An antibiotic biosynthesis monooxygenase from an Anaerolineae bacterium poses a mixed chemical problem for a nanobody: nonpolar side chains on its strands and helices lie among glutamates, glutamines and an arginine, so covering the site means accommodating polar groups too. All structures and outcomes described here come from computation, and none has been measured.

Target sequence: MIVIHVVVSIKPEYQAEFVSQEQKFMAAAQQMAGCRSFSLYKDVHQENTFAIYETWETSADFENYQQSDLFSQYRQSIGPMLMGEPTSNYYNAAPLTN

Starting nanobody: QVQLQESGGGLVQAGGSLRLSCAASGRTISNYDMGWFRQAPGKEREFVAAVRAIGSRTYYADSVKGRFTISRDNAKNTVFLQMNSLKPEDTAVYYCAGRKPSWFYSIREKPDYWGKGTQVTVSS

Folding the sequences together gives this model.
């Protein structure tokens, strides 16, 4: 199972729009093959900062998603909202209980 | 600090083959996306091929697909480009590149590290 942890900083003027766009995008991404979960969190200590958590069955499923038109459109939509490059962390993980 | 050094360039006739090597030092490349770019005289640098750190998936420019093969040997800290069925339009300086995997940017879009380049010349 692939776990993705992304930290994004969003320009103050785009906070609400980012949340709205992310909610629409998450609904579509969850329909893609191998998507196990997709969640958005806000950092309560940093006004501009969100975390995105994704889990995928395989690295191939995640890579297919990243090559999709869905992801390309998403990048175009949120790119102008970003305050710098997102921090990306990737894990190959197994649940302790199956 | 990652340092990248290409080798294996040279002169070859059309239809021939070359194998480029990229030796990395300073850090291991096992957690890096690695790739090859090229620049012909008077043209912009263009993407050739990449191999992901995660899942080892490979990607190719349309102009080289089926003729070129990228691979990595993490034990030797080295990336290779096998170039077959070479054409005169493949003549360029070939650059090795690397970056940490990013959720948002690919190595094609935003390489972090560059080699010094190696000349490949394909004669007709």

Numbering is sequential along each chain, with no antibody scheme applied. Mutations are always in the nanobody, and its partners are marked as target residues. Each round modifies the incumbent, the best design so far, and is compared with it.

Round 1 combines S56G in CDR2 with F104Y in CDR3. Ser56 has no stable contact, while Phe104 lies against target Arg75, Ile78, Leu82 and Pro86 and hydrogen-bonds to Arg75 through its backbone. Predicted affinity is higher, and both mutations enter the incumbent. Tyr104 keeps these contacts except Ile78, and the salt bridge to target Glu63 passes from binder Arg57 to Arg52. Glycine may ease the CDR2 turn, or the hydroxyl may suit a partly exposed position; the two cannot be separated.

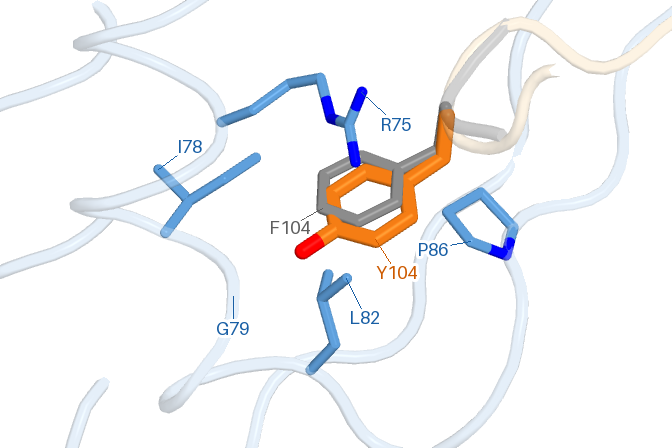
F104Y, with the old side chain in gray, the new one in orange, and target Arg75, Ile78, Leu82 and Pro86 in blue. In every panel, a dashed line is a polar contact in that particular model; the text counts only contacts that most of the models share.

Round 2 introduces R57Y, Y59R and W103K. Arg57 touches target Glu63 and Asn64, and Tyr59 touches target Glu63 and Gln67. Trp103 nestles among target Val6, Ile52, Phe71, Tyr74, Ile78 and Pro86 and hydrogen-bonds to target Glu54. The variant underperforms badly in silico. The pose shifts, Tyr57 lies along target Ser59, Ala60 and Glu63, and Arg59 keeps only Gln67. Lys103 forms a salt bridge with Glu54 but gives up much of the nonpolar contact, for which charge pairing is probably poor compensation.

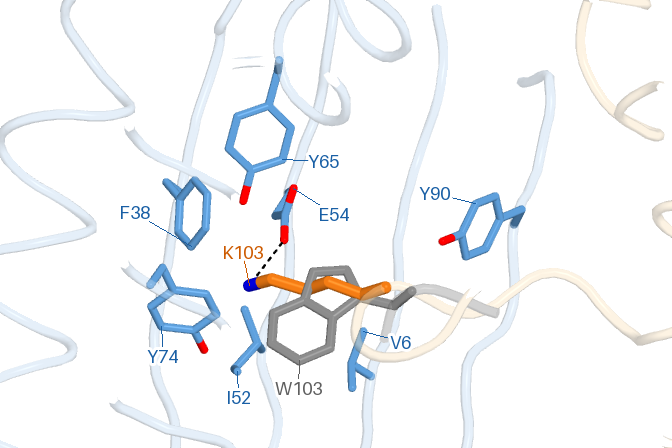
W103K among target Val6, Ile52, Glu54, Tyr74 and Tyr90.

Round 3 makes K100E and I107V, at CDR3 positions without persistent target contact. The pair is predicted to be deleterious. Neither new residue engages the target, and binder Tyr59 trades packing on target Glu63 for a hydrogen bond to Gln67. The contacts offer little explanation, though reversing a charge near an acidic surface could be costly.

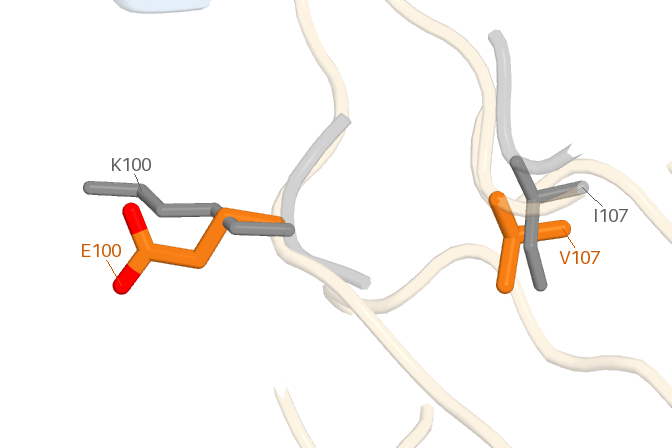
K100E and I107V, with no target residue near enough to be drawn.

Round 4 pairs I54P with Y59L. Ile54 rests on target Tyr90, and Tyr59 both packs against and hydrogen-bonds to target Glu63. Predicted affinity is much lower. Pro54 still meets Tyr90, but Leu59 falls out of contact, plausibly because it lacks tyrosine's reach and hydroxyl. Proline may also strain the loop.

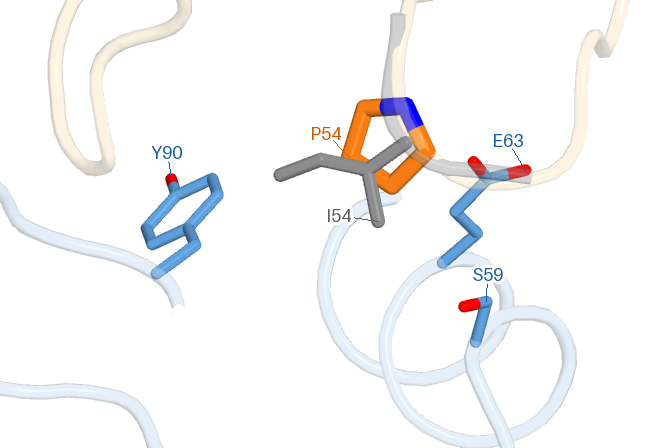
I54P beside target Ser59, Glu63 and Tyr90.

Round 5 tests N31E in CDR1 and S106R in CDR3, where neither original residue holds onto the target. The combination is predicted to be neutral, and the incumbent stands. Glu31 stays free, while Arg106 hydrogen-bonds to target Gln66 but approaches the like-charged target Arg75. Binder Ser102 and Trp103 each lose a backbone hydrogen bond, so gains and losses may cancel.

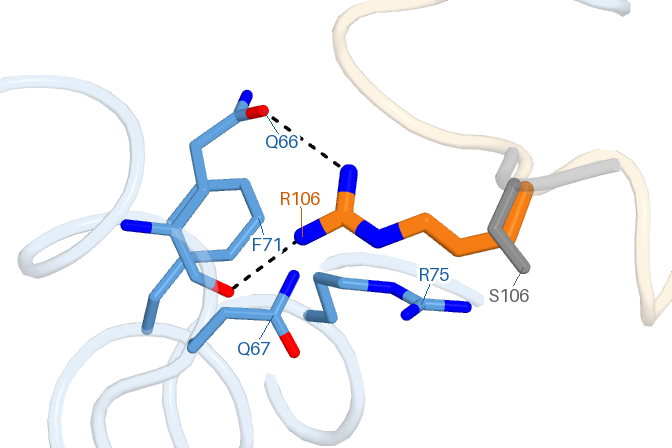
S106R near target Gln66, Gln67, Phe71 and Arg75.

Round 6 brings G55T, Y59T and Y105H. Gly55 grazes target Ser59, Tyr59 engages target Glu63 and Gln67, and Tyr105 leans on target Glu85. In silico, the variant underperforms by a wide margin. Thr55 and His105 add hydrogen bonds to Glu63 and Glu85, respectively, but Thr59 loses touch with the target. Shortening residue 59 is again a suspect, as is removing a flexible glycine.

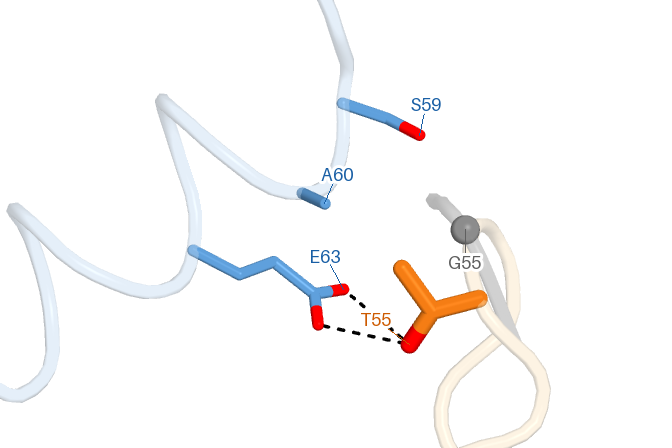
G55T next to target Ser59, Ala60 and Glu63.

Round 7 applies W103F and Y105D to the tryptophan in the target's nonpolar pocket and the tyrosine on target Glu85. These mutations are predicted to be strongly deleterious. No reliable pose emerges, so explanations rest on chemistry alone: phenylalanine is smaller and cannot donate a hydrogen bond to target Glu54, and aspartate could repel Glu85.

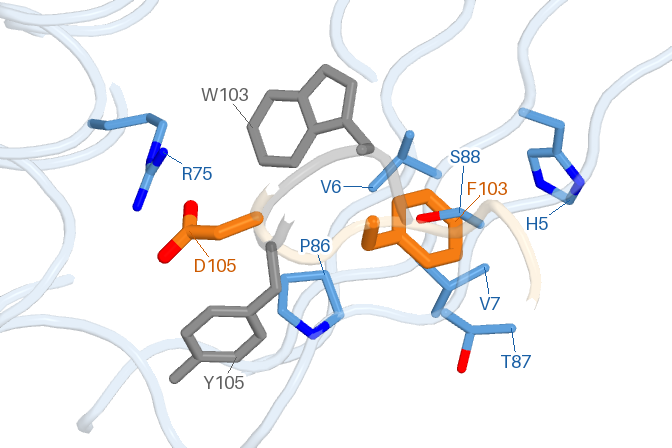
W103F and Y105D overlaid on the earlier design's pose, near target Val6, Arg75, Pro86 and Ser88.

Round 8 combines T28S and K110L. Thr28 in CDR1 has no regular partner, whereas Lys110 in CDR3 forms a salt bridge with target Glu85 in this incumbent. Predicted affinity is far lower. The complex cannot be modelled with confidence; losing a positive charge beside Glu85 is a plausible cause, though an indirect effect of Ser28 is not excluded.

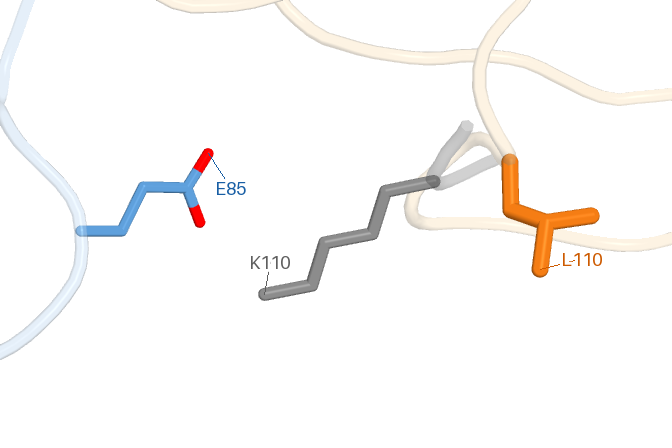
K110L and target Glu85.

Round 9 introduces P101L, S102A and Y104R. Pro101 packs against target Tyr90, the Ser102 backbone hydrogen-bonds to it, and Tyr104 covers target Arg75, Leu82 and Pro86. The variant heavily underperforms in silico, and its placement is uncertain. Arginine would bring like charge toward Arg75 while removing an aromatic ring, and losing proline may loosen the loop.

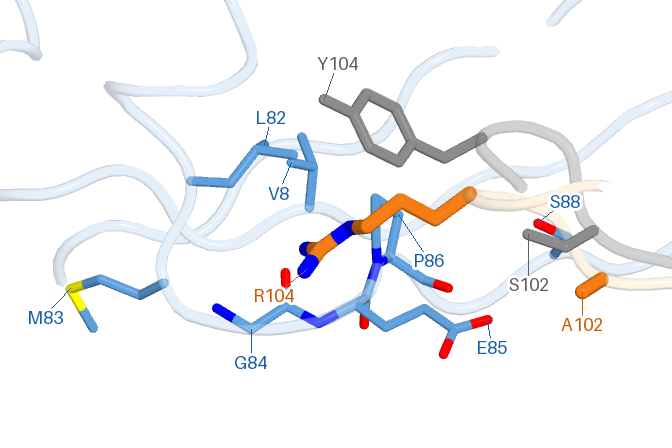
Y104R and S102A superimposed on the earlier design's pose, near target Leu82, Glu85, Pro86 and Ser88.

Round 10 makes S102E, Y104D and Y105L, at residues touching target Tyr90, the patch around target Leu82, and target Glu85, respectively. The set is predicted to be highly deleterious. No convincing pose is found. Two carboxylates probably fit poorly on a partly nonpolar surface that already carries acids, and two aromatic rings are lost as well.

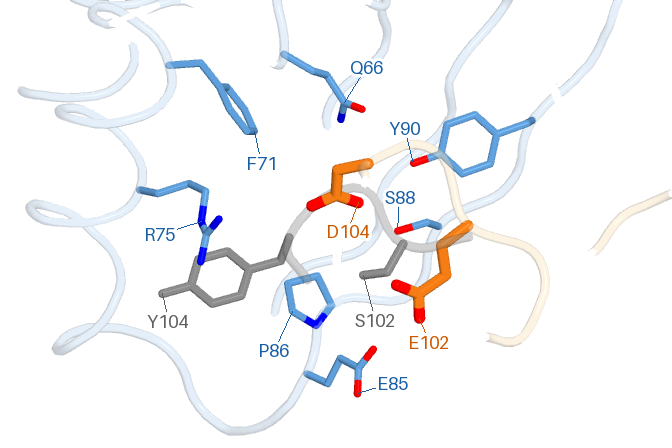
S102E and Y104D placed on the earlier design's pose, near target Gln66, Arg75, Glu85 and Tyr90.

Round 11 tests I54Y, G55S and the reversion Y104F. Ile54 contacts target Tyr90, Gly55 skims target Ser59, and Tyr104 sits on target Arg75, Leu82 and Pro86. Predicted affinity is lower. Phe104 adds target Ile78 and Gly79, but Tyr54 only brushes Tyr90. Ser55 hydrogen-bonds to target Glu63 while binder Arg52, Arg57 and Tyr59 each lose an interaction with it, suggesting that a disturbed CDR2 outweighs any extra packing.

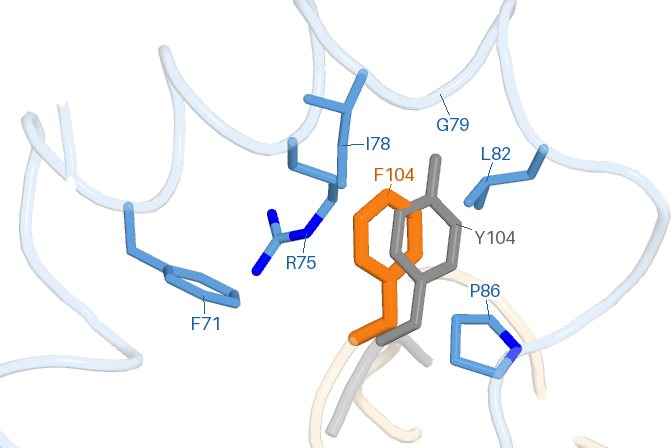
Y104F among target Arg75, Ile78, Gly79, Leu82 and Pro86.

Round 12 pairs R99N with E109S. Arg99 forms a salt bridge with target Glu85, and Glu109 forms another with target Arg75. The variant falls far short of the incumbent in silico and has no dependable pose. Short, neutral side chains cannot reproduce these ion pairs, which may help orient CDR3.

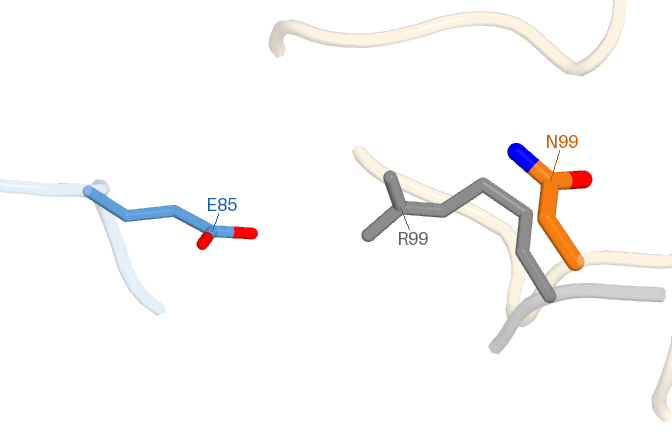
R99N and target Glu85.

Round 13 combines M34V in CDR1 with S106R and I107V, all at positions lacking sustained target contact. The combination is predicted to be beneficial, and all three join the incumbent. The valines stay off the target, while Arg106 packs against target Gln66 and Gln67 and hydrogen-bonds to target Ser72 and the backbones of Gln66 and Ser68, despite nearby Arg75. Binder Arg57 regains its salt bridge to target Glu63, and Trp103 exchanges target Phe71 and Ile78 for Phe62. Because S106R and I107V each appeared earlier in variants with no gain, context seems to matter; the valines may help position the arginine.

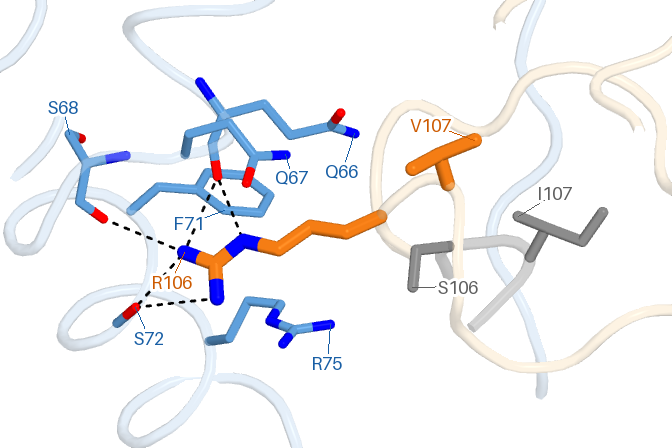
S106R and I107V beside target Gln66, Gln67, Ser68, Ser72 and Arg75.

Round 14 applies I54F, Y59H and R106V. Ile54 meets target Tyr90, Tyr59 meets target Glu63, and Arg106 reaches target Gln66, Gln67, Ser68 and Ser72. Predicted affinity is markedly lower. Phe54 retains Tyr90, but His59 and Val106 both disengage, probably because they are too short to reach those polar partners.

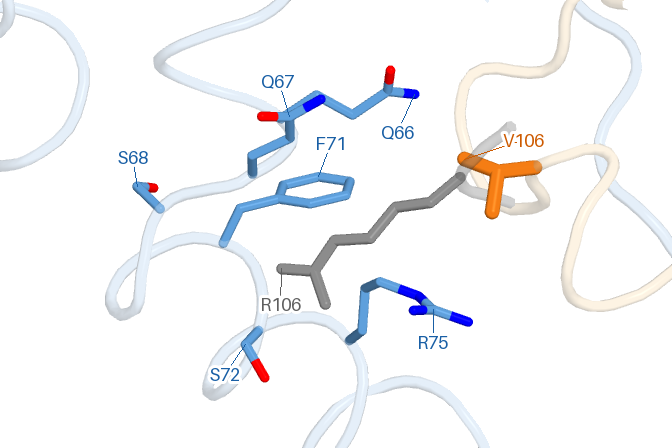
R106V near target Gln66, Gln67, Ser68 and Ser72.

Round 15 introduces I54T, R57T and Y105W. Ile54 rests on target Tyr90, Arg57 bonds to target Glu63 and Asn64, and Tyr105 contacts target Gln66 and Glu85. The variant underperforms severely in silico. Thr54 loses contact, while Thr57 and Trp105 make only glancing ones. Threonine appears too small at these CDR2 positions, and tryptophan's added bulk yields no packing.

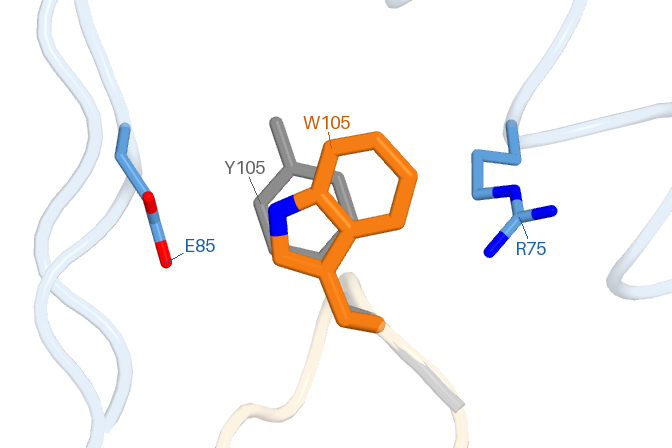
Y105W alongside target Arg75 and Glu85.

Round 16 makes R52S, R57I and P101L. Both arginines form salt bridges with target Glu63, and Pro101 touches target Tyr90. The mutations are predicted to be very deleterious. Leu101 keeps Tyr90, but Ser52 scarcely reaches Glu63 and Ile57 merely packs against it. Leaving that carboxylate without its countercharges is the likeliest cost.

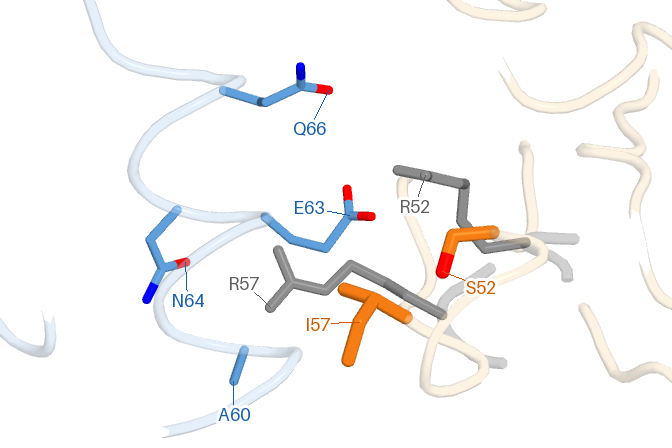
R52S and R57I near target Ala60, Glu63, Asn64 and Gln66.

The best design overall comes from round 13 and carries M34V, S56G, F104Y, S106R and I107V. Its predicted affinity is much higher than that of the starting nanobody, although confidence in the modelled interface is only moderate.

Final nanobody: QVQLQESGGGLVQAGGSLRLSCAASGRTISNYDVGWFRQAPGKEREFVAAVRAIGGRTYYADSVKGRFTISRDNAKNTVFLQMNSLKPEDTAVYYCAGRKPSWYYRVREKPDYWGKGTQVTVSS

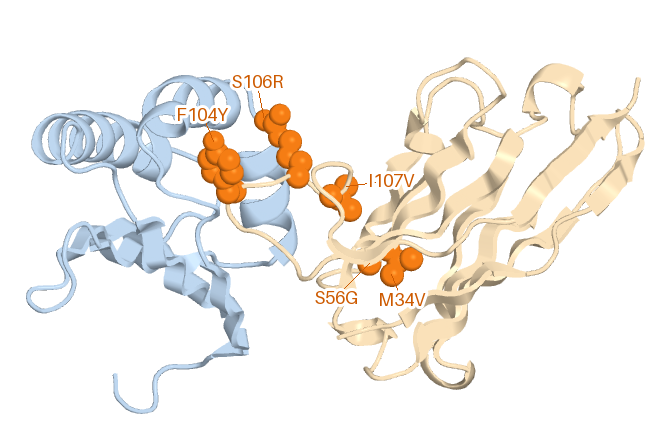
The final complex, with the target in pale blue, the binder in pale orange, and side chains differing from the start as orange spheres.

Since mutations always came in groups, the preferences of single positions remain inferences. In CDR3, the predictions favor tryptophan at binder position 103, filling the nonpolar pocket and hydrogen-bonding to target Glu54, with the neighboring backbone bonded to target Ser88 and Tyr90. They favor tyrosines at 104 and 105, over target Leu82, Pro86 and Glu85, and a long hydrogen-bond donor at 106, here arginine alongside Val34 and Val107. Binder Arg99 and Glu109 supply opposite charges for target Glu85 and Arg75, and Lys110 appears worth retaining.

In CDR2, the predictions favor Arg52, Arg57 and Tyr59 around target Glu63, with glycines at 55 and 56. Binder Ile54 and CDR3's Pro101 provide compact nonpolar contact with target Tyr90. They disfavor shortening residue 59, neutralizing the salt-bridging residues, replacing the aromatics at 103 to 105 with charged side chains, and adding a hydrogen bond at the expense of established contacts.